The target is an anti-sigma factor antagonist from Bacteroidota.

Its sequence: MEELCYFCLKQLFLEFKVENNSNHIIIRCTSDKLDALVAPELKSLFLHHSNNGANAFVVDLENVKYCDSSGLSALLVGNRILKEKEGKLVIFGINPMVQKIIAISQLDTVFNIFENEQIALNNIK

The site is a mostly helical surface, with a hydrophobic middle and a polar, partly charged rim.

The starting design is a 68-residue minibinder: DKEEIYKEAKEAIREMIEVFEEKDLDDEAIDTLISYIMALAEAILKGGSAEEIRRIIRKVRRFIRRFQ

Co-folded model of the target and the binder:
Amino acid sequence: MEELCYFCLKQLFLEFKVENNSNHIIIRCTSDKLDALVAPELKSLFLHHSNNGANAFVVDLENVKYCDSSGLSALLVGNRILKEKEGKLVIFGINPMVQKIIAISQLDTVFNIFENEQIALNNIK
Amino acid sequence: DKEEIYKEAKEAIREMIEVFEEKDLDDEAIDTLISYIMALAEAILKGGSAEEIRRIIRKVRRFIRRFQ
């Protein structure tokens, strides 16, 4: 019974890979969609790691081809959590169509978006 | 016409971002706010009709009034 619960819990995090580093956390989306199916998991990761003292997050969206309002809402929630703690959230790997939507929606004034991982890491501090 | 309605849509988006940045919104309010922003942005991107965009702007203005 405990083994089944443990197995089920492990499956809940199949859409994100989390890398704990000494001064930041990298959250890598392995799904090609950041939508209502995965957005709750992303919100939980922001809250969980922030409650455990993390204050710098790097979100890897390079695999993401589609992002809807649920996905963007999760990123906004993460941005607010970290702003309240004077931490930072940076994003990289947004594809051209998603970037166009972000620009028209003016969410580029809210998010810290960078072209690639190295640039995002240079701006986490 | 379309040029004027697109200008109003961009203004409505800007006002919603100001609400997000200045007011303490719960998760449900954030979800509603982003859904309206996305609806306007997608309509602008696809060249949506003035009637469609005007309808969304009316909903946005009602939403924003809750925080004024």

The binder's second helix lays I30, I34, M38, A41 and L45 across a patch that includes target L72, L76, I101 and I104. Its first helix meets target Q106 and L76, and the connecting loop passes target R80. All structures and binding outcomes here come from computation, and none has been measured.

The first mutant, E42->L, leaves the calculation essentially unmoved. On the second helix, the glutamate only grazes target I101, whereas leucine rests against it. Extra hydrophobic contact at this edge seems to count for little, and E42 stays.

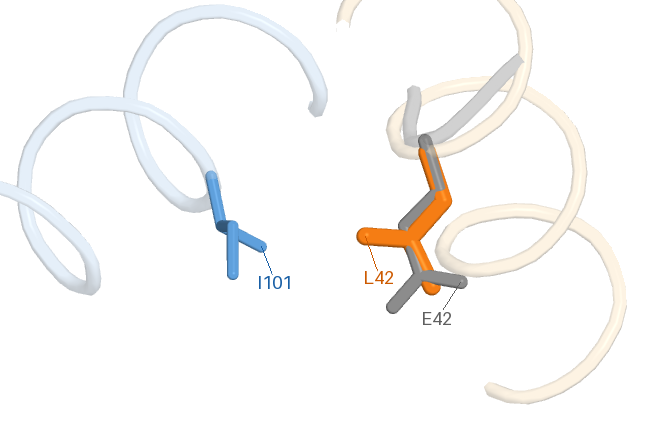
E42->L beside target I101, with the old side chain in gray, the new one in orange and the target in blue. Dashes in these pictures mark polar contacts in a single prediction; only those that persist from model to model count as bonds in the text.

I37->M, on the same helix, is strongly disfavored. Methionine keeps the contact with target S105 and reaches L107, while binder I30 loses target V77. A long, flexible chain may fit less well than a branched one, though these small shifts hardly explain so large a penalty.

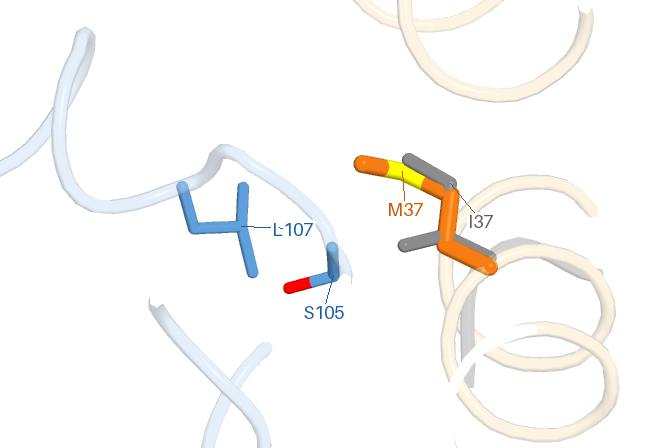
I37->M with target S105 and L107.

The calculation disfavors the loop mutation L25->E. The backbone hydrogen bond to target R80 disappears, as do binder D27's salt bridge to that arginine and I30's packing against target L76 and V77. An acid might seem a natural partner for arginine, but here it appears to unsettle the loop and the adjoining turn of helix.

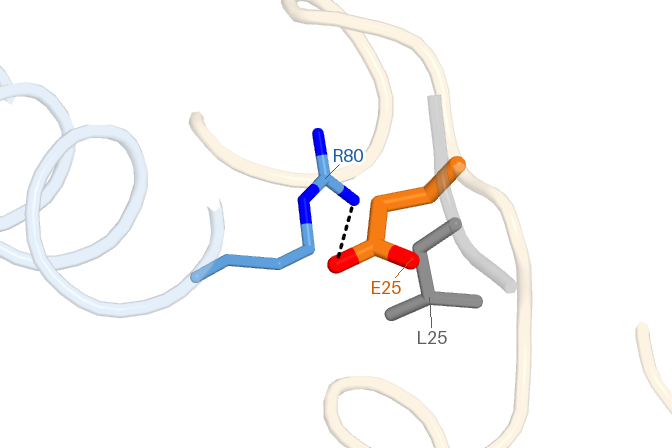
L25->E next to target R80.

R14->L/D31->N/A41->G is disfavored by a wide margin. On the first helix, L14 gains packing against target Q106. On the second, N31 keeps the hydrogen bond to target S73 but gives up the salt bridge to target K43, and G41 nearly loses touch with target I104 and S105. Glycine may also loosen the helix, but this mutant cannot apportion the blame.

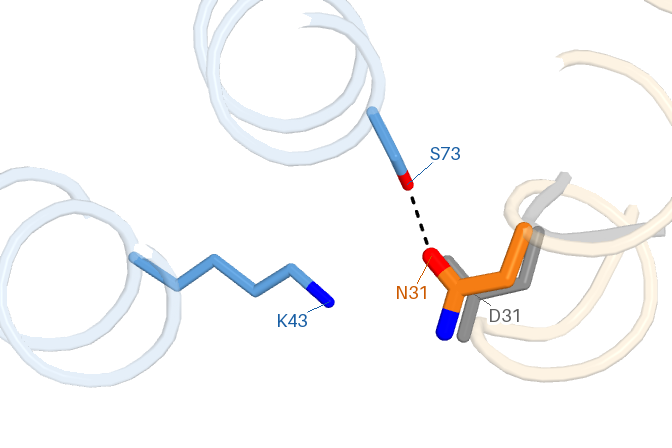
D31->N with target K43 and S73.

F20->Y, late in the first helix, is strongly favored and becomes the working design. Phenylalanine simply leans on target L76. Tyrosine retains that contact, adds target V110, and hydrogen-bonds to N79 and the backbone of L76 and R80; binder I17 also reaches V110. A ring tipped with a hydroxyl plausibly suits this meeting of hydrophobic surface and polar groups.

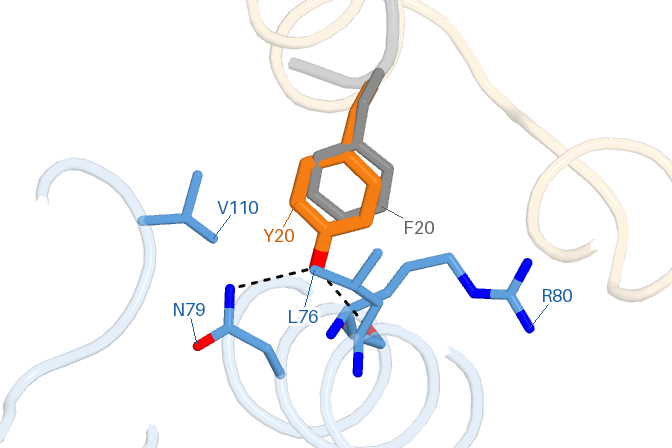
F20->Y among target L76, N79, R80 and V110.

Made alone on the new working design, D31->N is neutral and is not kept. The hydrogen bond to target S73 again survives while the salt bridge to target K43 goes. That bridge looks dispensable, which suggests that the earlier triple mutant suffered from its other mutations.

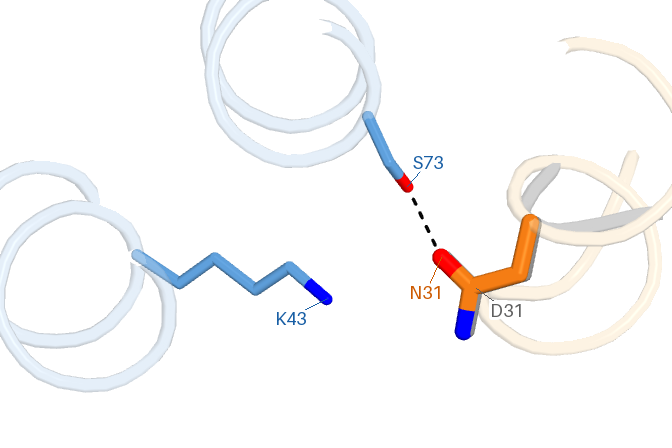
D31->N facing target K43 and S73.

A41->L is disfavored by the calculation. Leucine touches target I104 and S105 just as alanine does, but binder I34 loses target S73 and M38 loses target S69. The extra bulk probably props the second helix away from the surface.

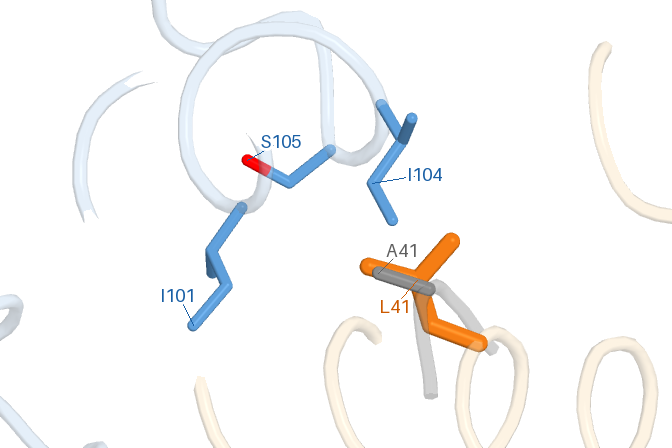
A41->L against target I101, I104 and S105.

With L25->I, the prediction hardly changes, and leucine stays. The backbone hydrogen bond to target R80 persists, as it did not with glutamate, so a hydrophobic side chain may help hold the loop in position.

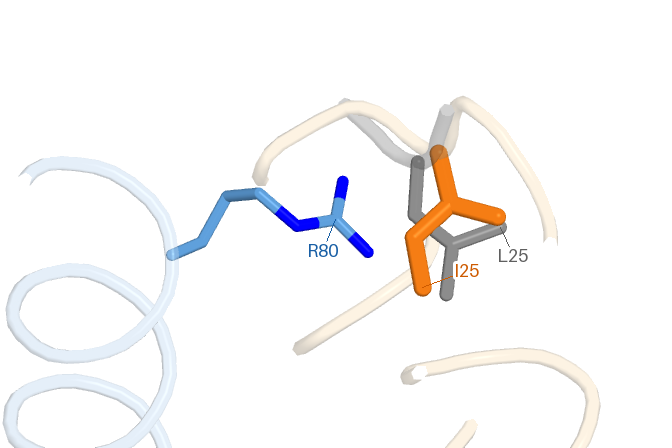
L25->I beside target R80.

The calculation strongly disfavors K10->L/I13->Q/I34->F. On the first helix, L10 preserves the backbone hydrogen bond to target Q106, and Q13 trades packing on that residue for a hydrogen bond. F34 covers target S69, L72, S73 and L76, as isoleucine does, and touches L107 too. The contacts show no obvious defect; crowding by the ring or a polar residue at 13 could be responsible.

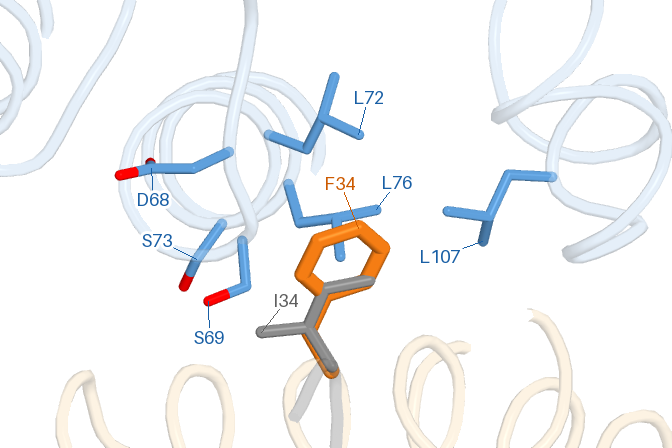
I34->F surrounded by target D68, S69, L72, S73, L76 and L107.

Y20->I comes out about level with the working design, which keeps its tyrosine. Isoleucine lacks the hydroxyl's hydrogen bonds but still meets target L76, and its backbone bonds to R80. Binder I17, L25 and A41 pick up packing elsewhere, which may compensate. The hydroxyl is therefore not the only way to improve on phenylalanine here.

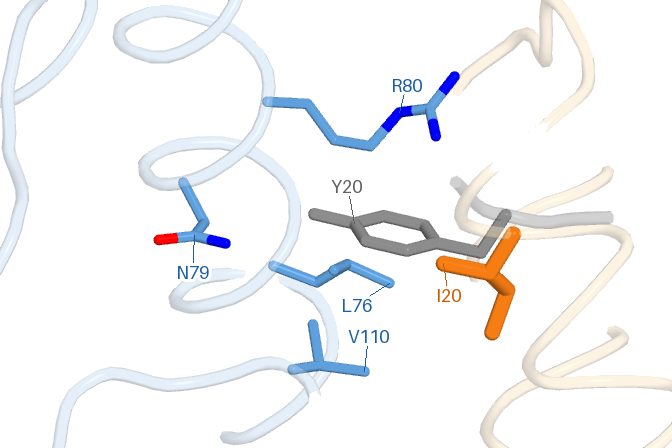
Y20->I with target L76, N79, R80 and V110.

E15->R/I17->L/D24->N is favored, and all three mutations enter the working design. Position 15 has no lasting target contact before or after, and L17 keeps the contacts with target Q106 and V110. In the loop, N24 removes a negative charge near target E84, while binder E21 gains a salt bridge to target K83. Better electrostatics is a reasonable reading, although no mutation is tested separately.

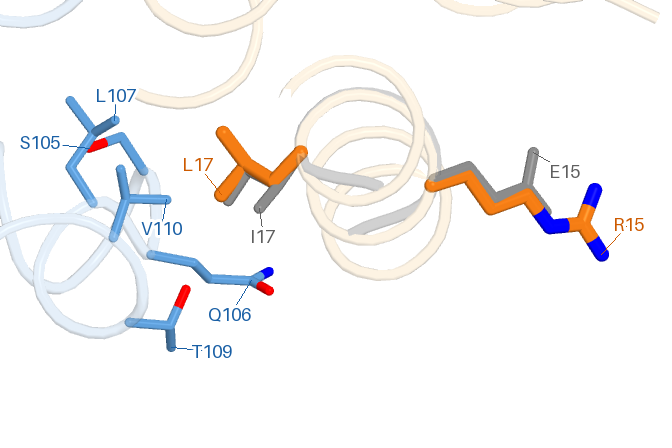
I17->L and E15->R, shown with target S105, Q106, L107, T109 and V110.

The calculation favors I34->A, and it is carried forward. Alanine still touches target S69, L72 and S73 but no longer reaches L76 or L107. Its neighbors rearrange: binder I37 and A41 leave target S105 and gain L72 and I101 respectively, and M38 gains target D68. A small side chain seems to let the second helix settle differently into the site.

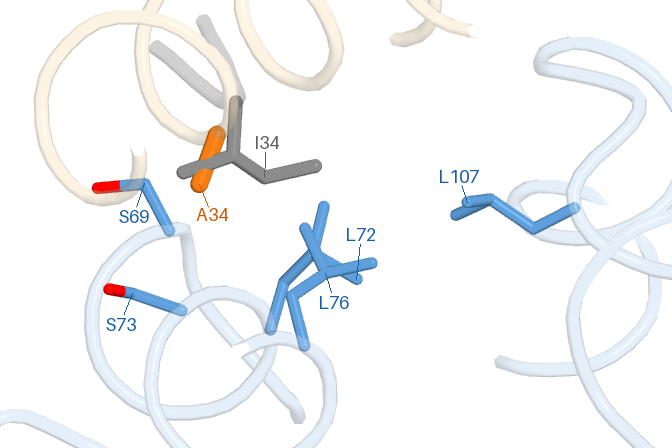
I34->A over target S69, L72, S73, L76 and L107.

E21->K/L33->F/A34->L is heavily disfavored. K21 keeps its backbone hydrogen bond to target K83 but loses the salt bridge, and F33 gives up a glancing contact with target L76. L34 regains target L76 and L107, yet binder I37 leaves target L72, and Y20 loses its hydrogen bonds to target N79 and R80. Both the charge reversal and the restored bulk could contribute.

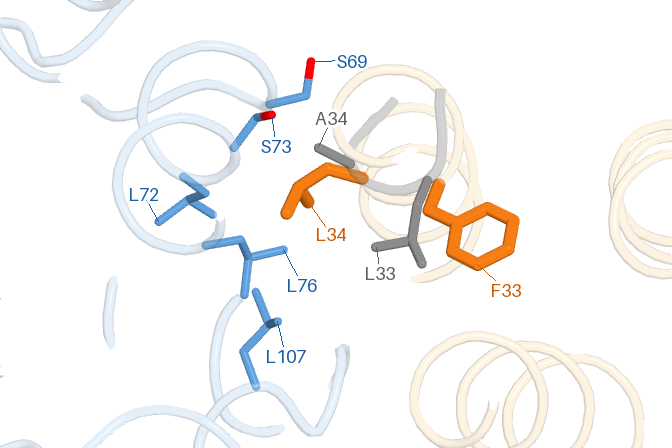
A34->L and L33->F with target S69, L72, S73, L76 and L107.

D26->S/T32->S/E42->L makes no appreciable difference and is set aside. Loop position 26 only brushes target R80 with either side chain, and position 32 stays out of the interface. L42 once more rests on target I101 without a predicted benefit.

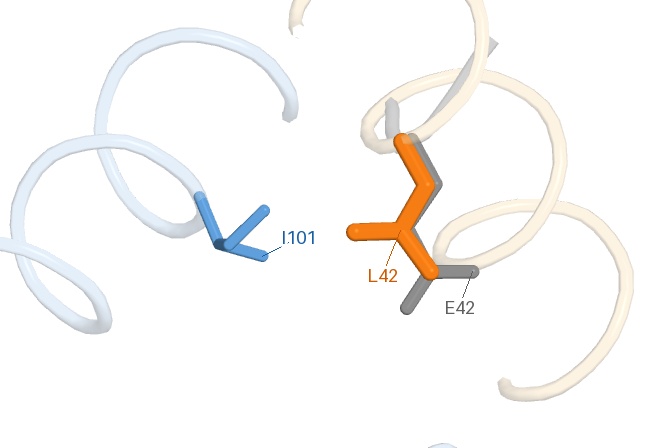
E42->L alongside target I101.

A34->S is neither favored nor disfavored, so alanine remains. Serine keeps the contacts with target S69, L72 and S73 and adds a hydrogen bond to the S73 backbone. That bond may just repay the cost of burying a hydroxyl, and size seems to matter more here than polarity.

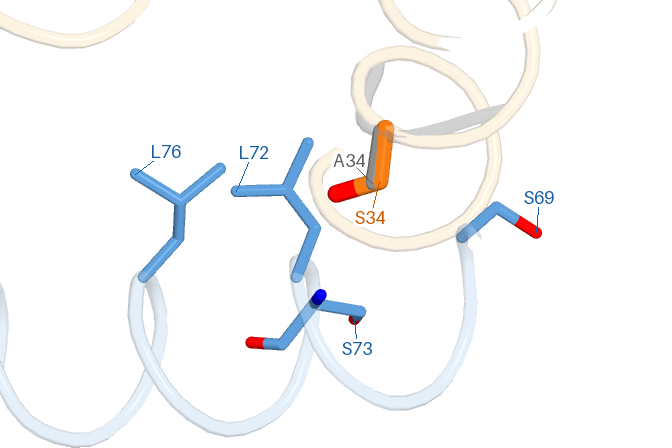
A34->S near target S69, L72, S73 and L76.

I13->K/L17->F/A41->D is strongly disfavored by the calculation. K13 exchanges packing on target S105 for a hydrogen bond to the I104 backbone, and F17 adds target L107. D41 hydrogen-bonds to target S105 but leaves I101. Binder I44 also loses target I104, and K10 loses its backbone bond to target Q106. Placing charges against a largely hydrophobic patch is a likely cost, though the larger ring may share responsibility.

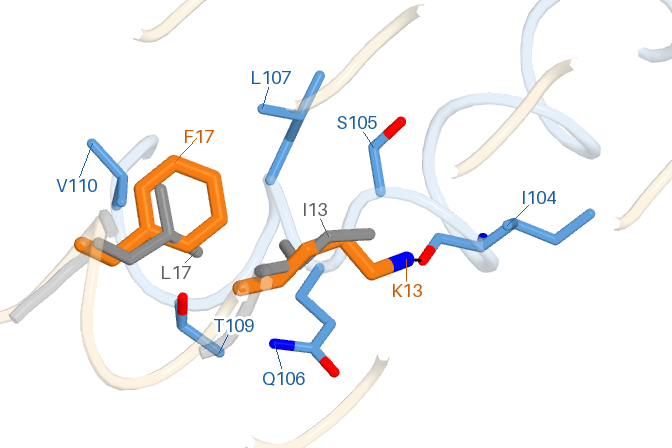
L17->F and I13->K with target I104, S105, Q106, L107, T109 and V110.

The calculation is indifferent to D27->H, at the start of the second helix, and the mutation is not retained. The salt bridge to target R80 gives way to packing against V77. Binder I30 loses its contact with that arginine, while Y20 gains a backbone hydrogen bond to it. The exchanges apparently balance.

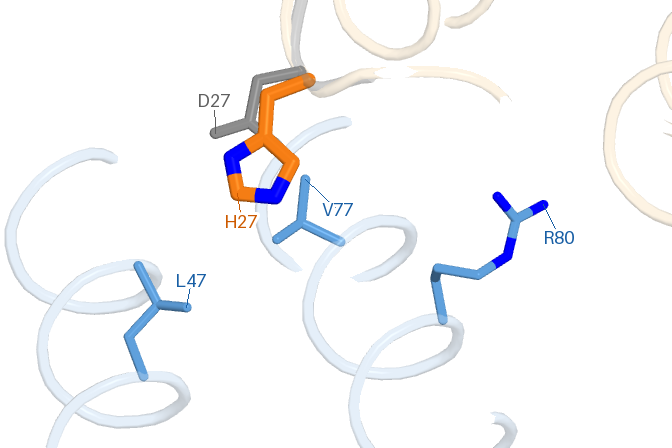
D27->H with target L47, V77 and R80.

The best design overall carries E15->R/I17->L/F20->Y/D24->N/I34->A. It is strongly favored over the start, and its interface is predicted with confidence.

Its sequence: DKEEIYKEAKEAIRRMLEVYEEKNLDDEAIDTLASYIMALAEAILKGGSAEEIRRIIRKVRRFIRRFQ

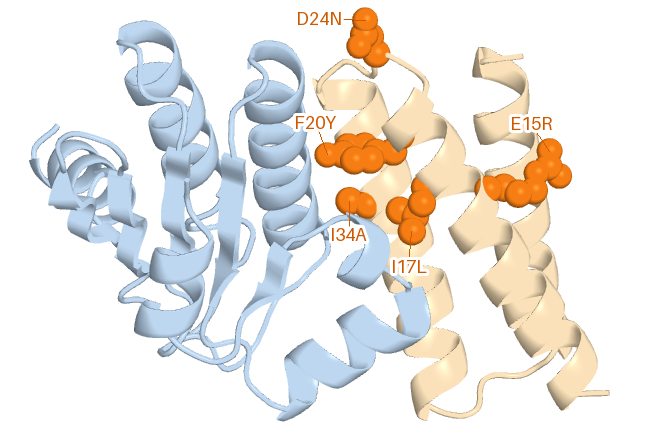
The final complex, with the target in pale blue, the binder in pale orange and the side chains that differ from the start as orange spheres.

Against this target, the predictions favor a mostly hydrophobic second helix with side chains of the appropriate size. Binder I30, I37, M38, I44 and L45 cover the patch around target L72, L76, I101 and I104, with isoleucine preferred to methionine at 37. Between them, small residues do best: alanine or serine at 34, and alanine at 41. On the first helix, the favored designs have aliphatic residues at 13 and 17, and tyrosine or isoleucine at 20 against target L76.

At the rim, the predictions favor leucine or isoleucine at binder position 25. On the evidence of combined mutations only, they also favor an acid at 21 opposite target K83 and a neutral residue at 24 near target E84. The salt bridges from binder D27 and D31 can each be given up at little predicted cost, and leucine at 42 adds nothing. The things to avoid are an acid at 25, bulk at 34 or 41 and, less certainly, glycine at 41 or charges at 13 and 41.